Mutating a Miniprotein Binder of a NIPSNAP Protein

The target is a NIPSNAP domain-containing protein from an unclassified Mesorhizobium.

Target sequence: MTGVVVIQIHHLRSGAEADFAGNFETDAVPVLIGASGRLLGAFITEHAENSFPRLPVRLSENVFIAVTGFDSPEAHASYEAAVAASPQWQAADVTWRTETLRLTPTSQSLLR

Starting binder sequence: RRRRRSVRYLFAVELPADATDADRERADRESREAIERIEEEDGEPIDEPERWLVRRVGGSSRVLLLVLERRPR

Predicted structure:
Amino acid sequence: MTGVVVIQIHHLRSGAEADFAGNFETDAVPVLIGASGRLLGAFITEHAENSFPRLPVRLSENVFIAVTGFDSPEAHASYEAAVAASPQWQAADVTWRTETLRLTPTSQSLLR
Amino acid sequence: RRRRRSVRYLFAVELPADATDADRERADRESREAIERIEEEDGEPIDEPERWLVRRVGGSSRVLLLVLERRPR
Repeated sequence: MTGVVVIQIHHLRSGAEADFAGNFETDAVPVLIGASGRLLGAFITEHAENSFPRLPVRLSENVFIAVTGFDSPEAHASYEAAVAASPQWQAADVTWRTETLRLTPTSQSLLR
Repeated sequence: RRRRRSVRYLFAVELPADATDADRERADRESREAIERIEEEDGEPIDEPERWLVRRVGGSSRVLLLVLERRPR
């Protein structure tokens, strides 16, 4: 059984996606691993033609979304504290929210 | 004053770049089934889900992400 699954949704300025994702990989992922966390998936807004124009999706938002997993709430708290203390990881000029999640069965196969 | 506890679920399904009508129907069916299962467990309705169409970093496949929230009433 998975302990804690967390989603972090970062709202970015247009054009910032590649730099933010790179900085996340370089600066945040090592902190995540050091706290015994796992990166279950990282995603950015699809800007290519939306072939599903009738889906009620958020089309005007530019986001980077990280889904992470931890064995316990304590491990998650350690990650959050380490990220807040990290001199290298900067999330300046973006807003974000963090939420604890449960995965549906379909999502578990995708987010390995 | 009272404490409220909400529960949030993540539904994610991969959609190929050239998704067909059948791919879309599958994604819709799986999302509806996930919502129905959650509602059956607690008997509370799901609020309007947040939906994003995203791409996996480093990949070309599209992913439909939904954040589903169940709030006690």

All structures and binding effects here are computed rather than measured, and may be mistaken.

1. Following the binder mutations W52->Q, V54->T and L65->Y, the target is predicted to be bound worse than by the parent sequence, meaning the best design so far. On the binder's second strand, Q52 keeps tryptophan's hydrogen bond to target E61 but loses its packing against target I9, R58 and V63. T54 retains valine's contacts, Y65 leaves target F43 and I65, and the binder shifts. Lost hydrophobic packing is a plausible cause.

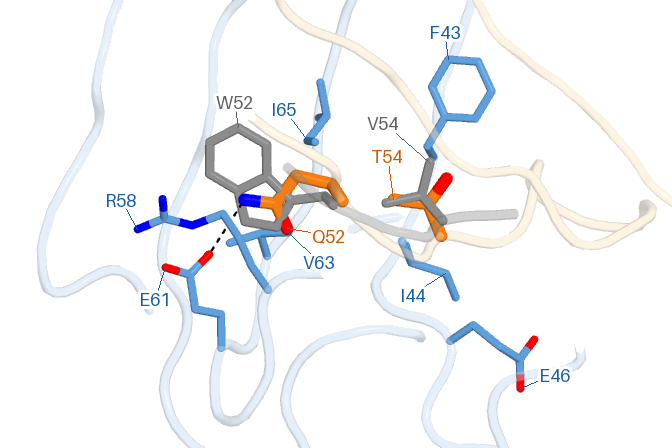
W52->Q and V54->T near target F43, I44, E61 and I65, with old side chains gray, new ones orange and target residues blue. In every panel, a dashed line is a polar contact in that particular model; some don't hold up in repeat predictions, and the text doesn't count them.

2. Together, R8->Q, E14->A and R55->N are predicted to be unfavorable for binding. On the first strand, Q8 loses a salt bridge to target E99 and a backbone hydrogen bond to target R102, while A14 loses touch with target L110. N55 reduces a salt bridge with target E46 to a hydrogen bond. Any of these losses could contribute.

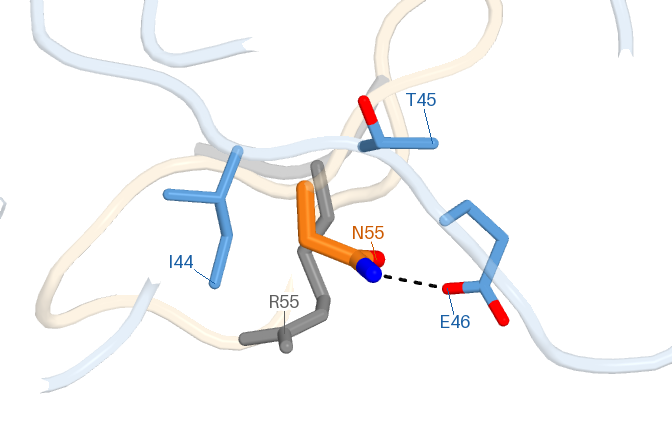
R55->N beside target I44, T45 and E46.

3. Combining R37->L, W52->D and R55->L leaves predicted binding essentially unchanged. L37 packs against target P105, and L55 gives up the salt bridge to target E46. D52 exchanges tryptophan's broad packing for a salt bridge to target R58, so charge pairing may partly substitute for bulk.

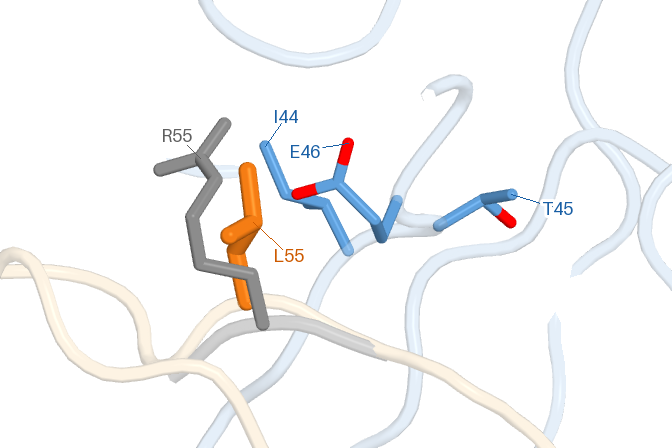
R55->L beside target I44, T45 and E46.

4. Following D28->E, the target is expected to be bound about as well as by the parent sequence. The longer side chain reaches from the binder's helix to target F52 and L55 and pairs with target R54, but these added contacts bring no evident benefit.

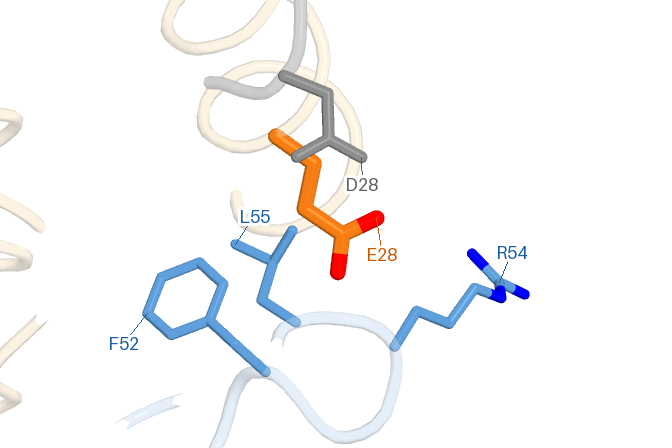
D28->E near target F52, R54 and L55.

5. The set F11->M, A19->G and E30->R is computed to be neutral for binding. Position 11 moves from target T106 to T104, R30 reaches target Q108, and loop position 19 makes no lasting contact either way. Nearby, binder L10 and A12 lose contacts with target S107, possibly offsetting any gain.

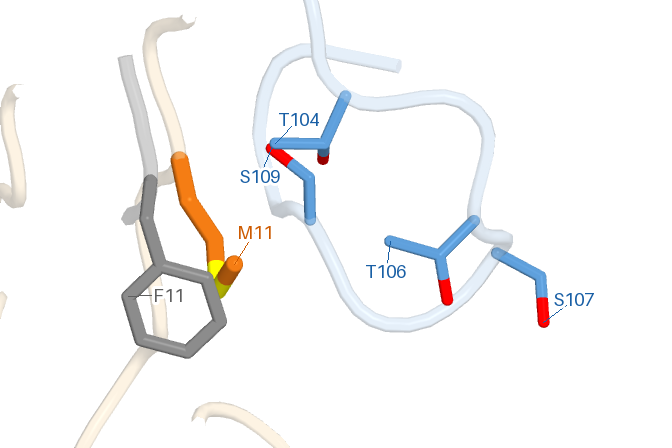
F11->M near target T104, T106 and S107.

6. Introducing R24->Y, D28->E and L53->F strengthens predicted binding. From the helix, Y24 sets an aromatic ring against target F52, where arginine lay before, and E28 packs against target L55. On the second strand, F53 keeps its backbone hydrogen bond to target E46 and also reaches target V57. Since D28->E alone was neutral, the aromatic residues probably contribute, perhaps by covering nonpolar loop surface. This design becomes the parent sequence.

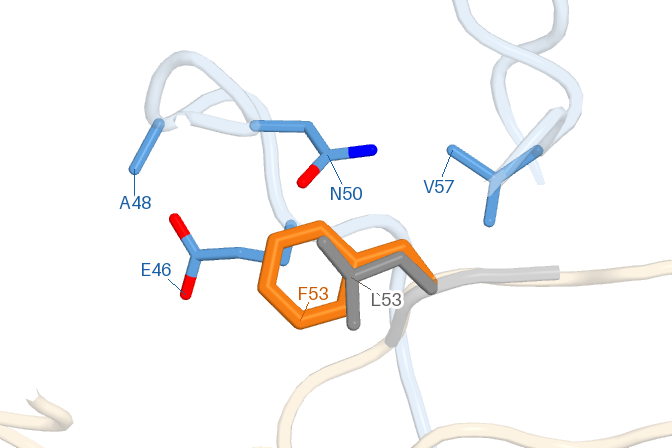
L53->F near target E46, N50 and V57.

7. Following R62->P, the target is predicted to be bound about as well as by the parent sequence. This third-strand position loses its packing and salt bridge with target E46. The pairing seems dispensable, perhaps because binder R55 also serves that glutamate.

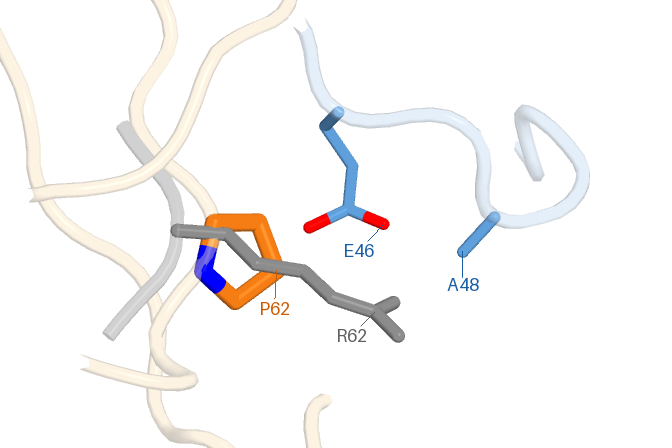
R62->P near target E46 and A48.

8. Together, R37->L, W52->K and R55->I are predicted to be strongly unfavorable for binding. L37 only grazes the target, and I55 loses the salt bridge to target E46. K52 pairs with target E61 but sheds most of tryptophan's packing and puts positive charge beside target R58. The similar trial 3 tolerated aspartate here, which suggests repulsion, although position 55 and the parent sequence also differ.

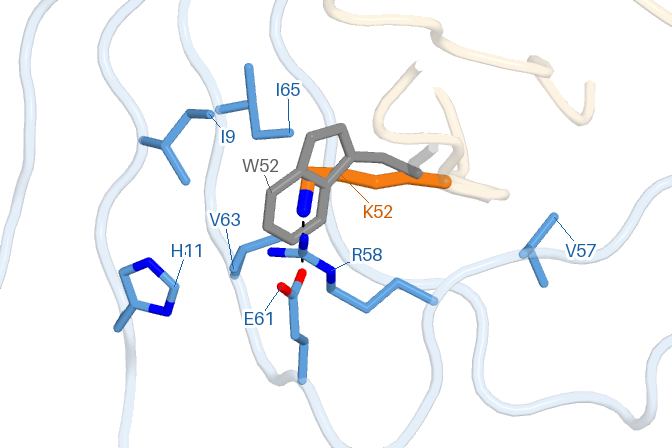
W52->K among target I9, R58, E61, V63 and I65.

9. V57->I leaves modelled binding much as it was. This loop residue keeps its backbone hydrogen bond to target A42 and its packing against target A42, F43 and I44. The larger side chain merely trades target A21 for F64.

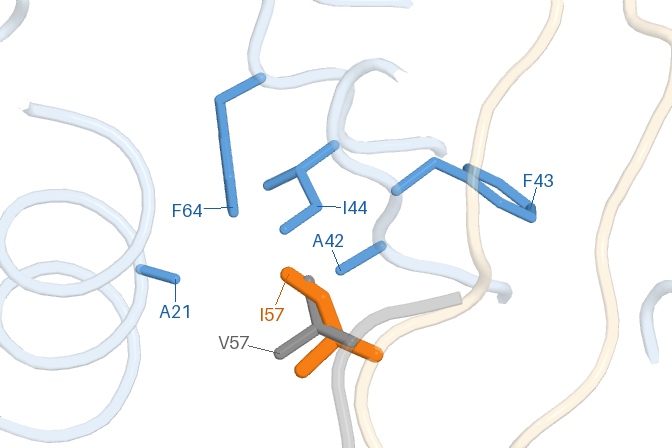
V57->I near target A21, A42, F43, I44 and F64.

10. Following L65->M, the target is expected to be bound about as well as by the parent sequence. Methionine covers target F43 and I65 just as leucine does, suggesting that either flexible, nonpolar side chain suits this third-strand position.

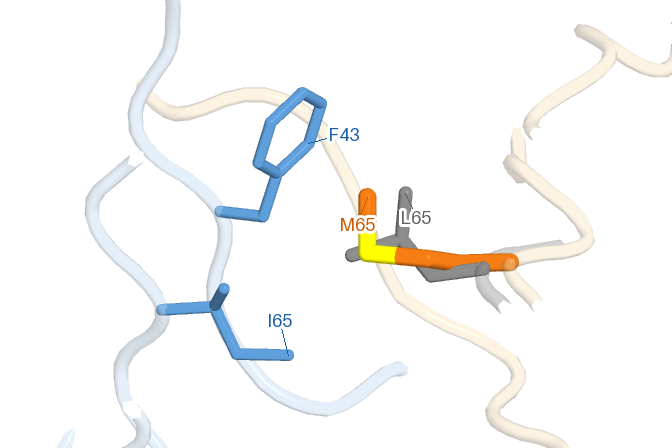
L65->M beside target F43 and I65.

11. D21->E is predicted to be neutral for binding. Aspartate on the helix only brushes target S51, and glutamate only brushes target F52, so little is at stake.

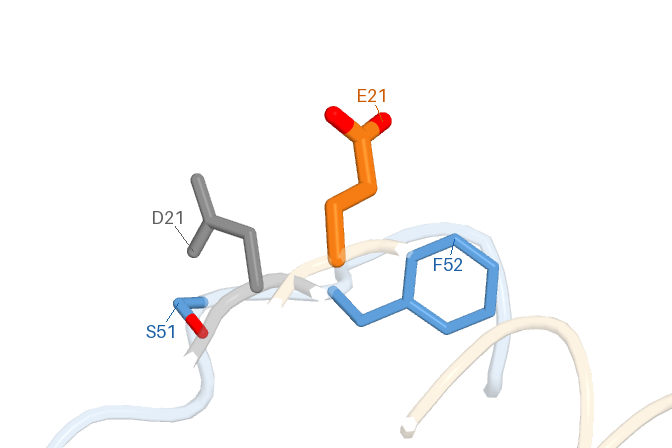
D21->E near target S51 and F52.

12. Combining F11->H, V54->H and L65->F greatly weakens predicted binding. H11 gains a hydrogen bond to target T104, but binder L10 loses one to that residue. H54 moves from target F43 toward I65, while F65 loses target I65. Rigid rings may fit this hydrophobic patch poorly, though no single mutation can be blamed.

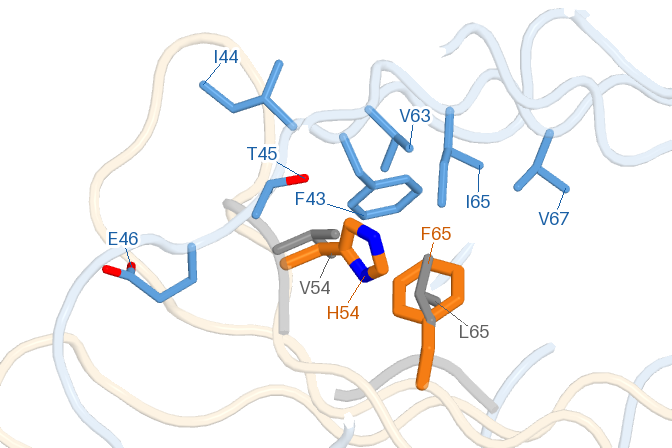
V54->H and L65->F near target F43, I44 and I65.

13. Following D21->P, F53->D and V63->I, the target is predicted to be bound about as well as by the parent sequence. P21 packs against target S51, D53 loses target V57 but keeps its backbone bond to target E46, and I63 loses target L110. The first strand also loses backbone hydrogen bonds to target R102 and T104. The contacts do not explain why so much loss is tolerated.

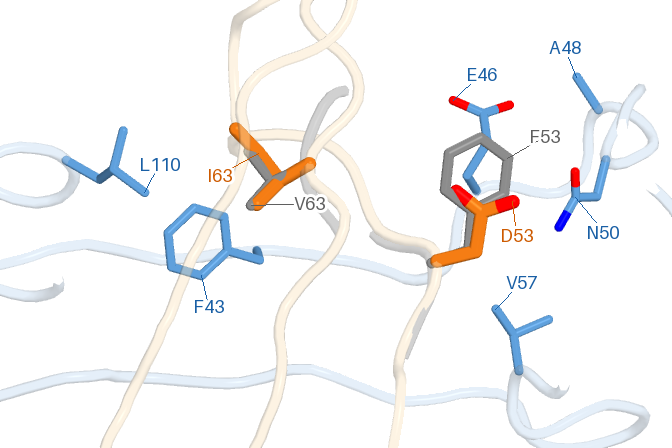
F53->D and V63->I near target F43, E46, V57 and L110.

14. The set R8->D, Y9->M and E28->R is computed to be unfavorable for binding. D8 keeps the backbone bond to target R102 but cannot pair with the likewise acidic target E99. M9 adds packing against target T104, and R28 trades packing on target L55 for hydrogen bonds to the backbone of target P53 and R54. As in trial 2, the lost salt bridge is a suspect, as are binder L10's lost bonds to target T104.

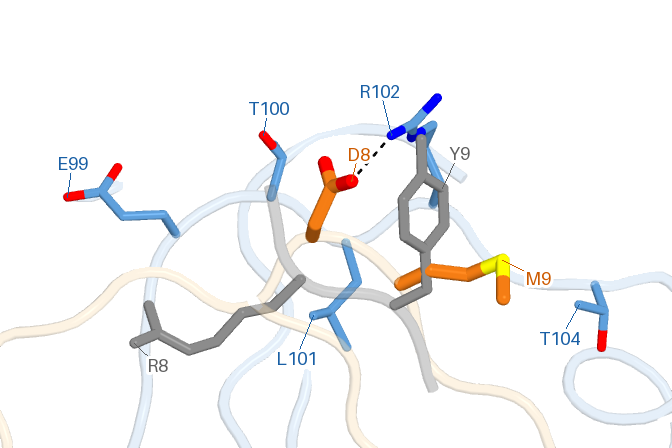
R8->D and Y9->M near target E99, R102 and T104.

15. V63->I alone leaves predicted binding essentially unchanged. Both branched side chains pack from the third strand against target F43 and L110, and the extra carbon finds no new partner.

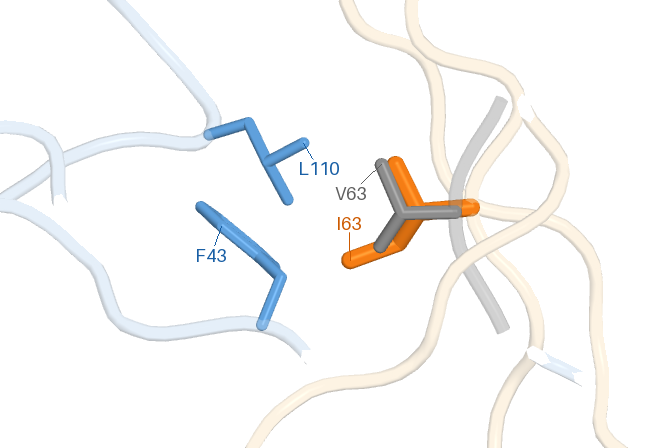
V63->I beside target F43 and L110.

16. Following R51->I, the target is predicted to be bound better than by the parent sequence. This second-strand position keeps its backbone hydrogen bond to target R58 and its packing against target P56 and V57, and adds target L55. Arginine made no salt bridge here, and a compact hydrophobic side chain probably suits these three nonpolar loop residues better. This design becomes the parent sequence.

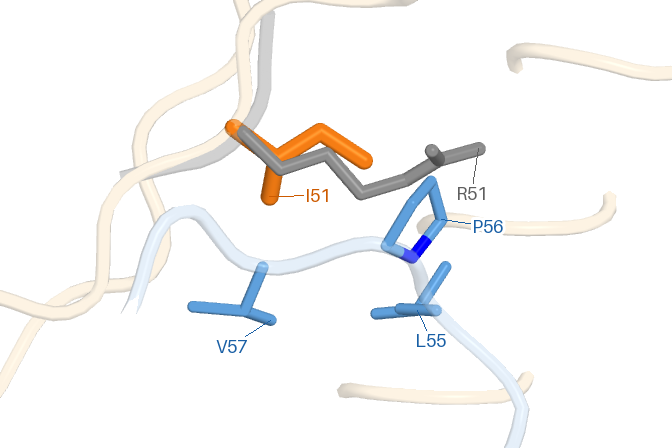
R51->I against target L55, P56 and V57.

17. Together, I51->M, R56->D and R62->F are predicted to be unfavorable for binding. M51 preserves isoleucine's contacts, and F62 loses a salt bridge to target E46 that seemed dispensable in trial 7. D56 loses arginine's hydrogen bond to the backbone of target L110 and most of its contact with target F43, making it a likely contributor. Binder L15 and E28 also lose target F52.

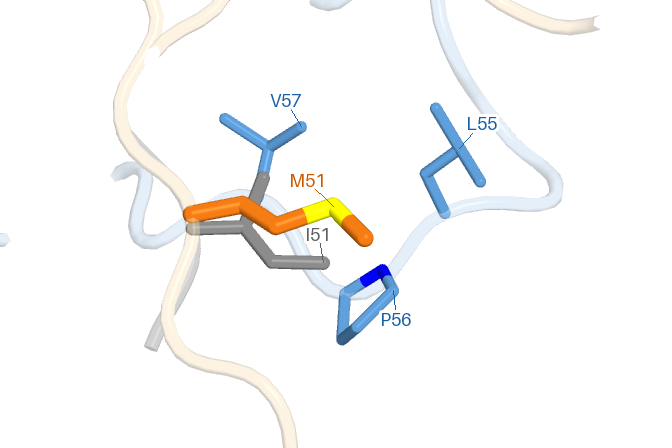
I51->M against target L55, P56 and V57.

18. F53->M weakens predicted binding. Methionine retains the backbone bond to target E46 and packing against target E46 and F52, although binder A12 loses target S107. The local contacts do not explain the decline, and aspartate's tolerance in trial 13 argues against a strict need for a ring.

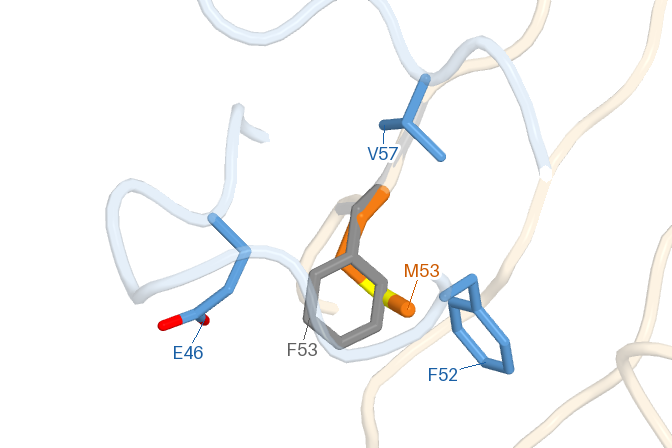
F53->M near target E46, F52 and V57.

The best design is that of trial 16, carrying R24->Y, D28->E, R51->I and L53->F. Its modelled interface is confident, and it is predicted to bind far better than the starting binder.

Final binder sequence: RRRRRSVRYLFAVELPADATDADYERAERESREAIERIEEEDGEPIDEPEIWFVRRVGGSSRVLLLVLERRPR

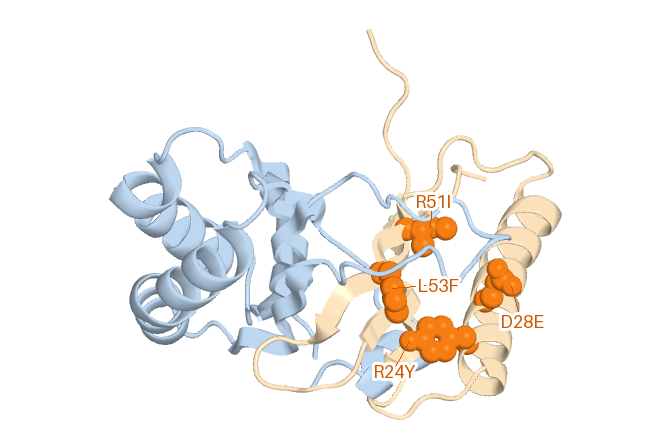
The final complex, with the target pale blue, the binder pale orange and side chains that differ from the start as orange spheres.

The predictions favor a binder that engages the target through two strands. Binder R8 and L10 make backbone hydrogen bonds to target R102 and T104, with L10 also packing against target V67, L101 and L103. Binder positions 51, 53, 55 and 57 bond to the backbone of target R58, E46, I44 and A42, respectively.

Among binder side chains, the clearest preference is for isoleucine over arginine at 51, against target L55 to V57. Phenylalanine is favored over methionine at 53, and tyrosine at 24, facing target F52, belongs to a favorable combination. Target F43 and its neighbors appear to suit aliphatic residues: valine at 54, valine or isoleucine at 57 and 63, and leucine or methionine at 65. Tryptophan at 52 and arginines at 8 and 56 seem worth keeping, whereas positions 21 and 62 tolerate change.

The predictions caution against positive charge at binder position 52 beside target R58, acidic residues at 8 or 56, and polar residues at 54 paired with aromatic ones at 65. Each of these warnings is an inference from mutations made in combination.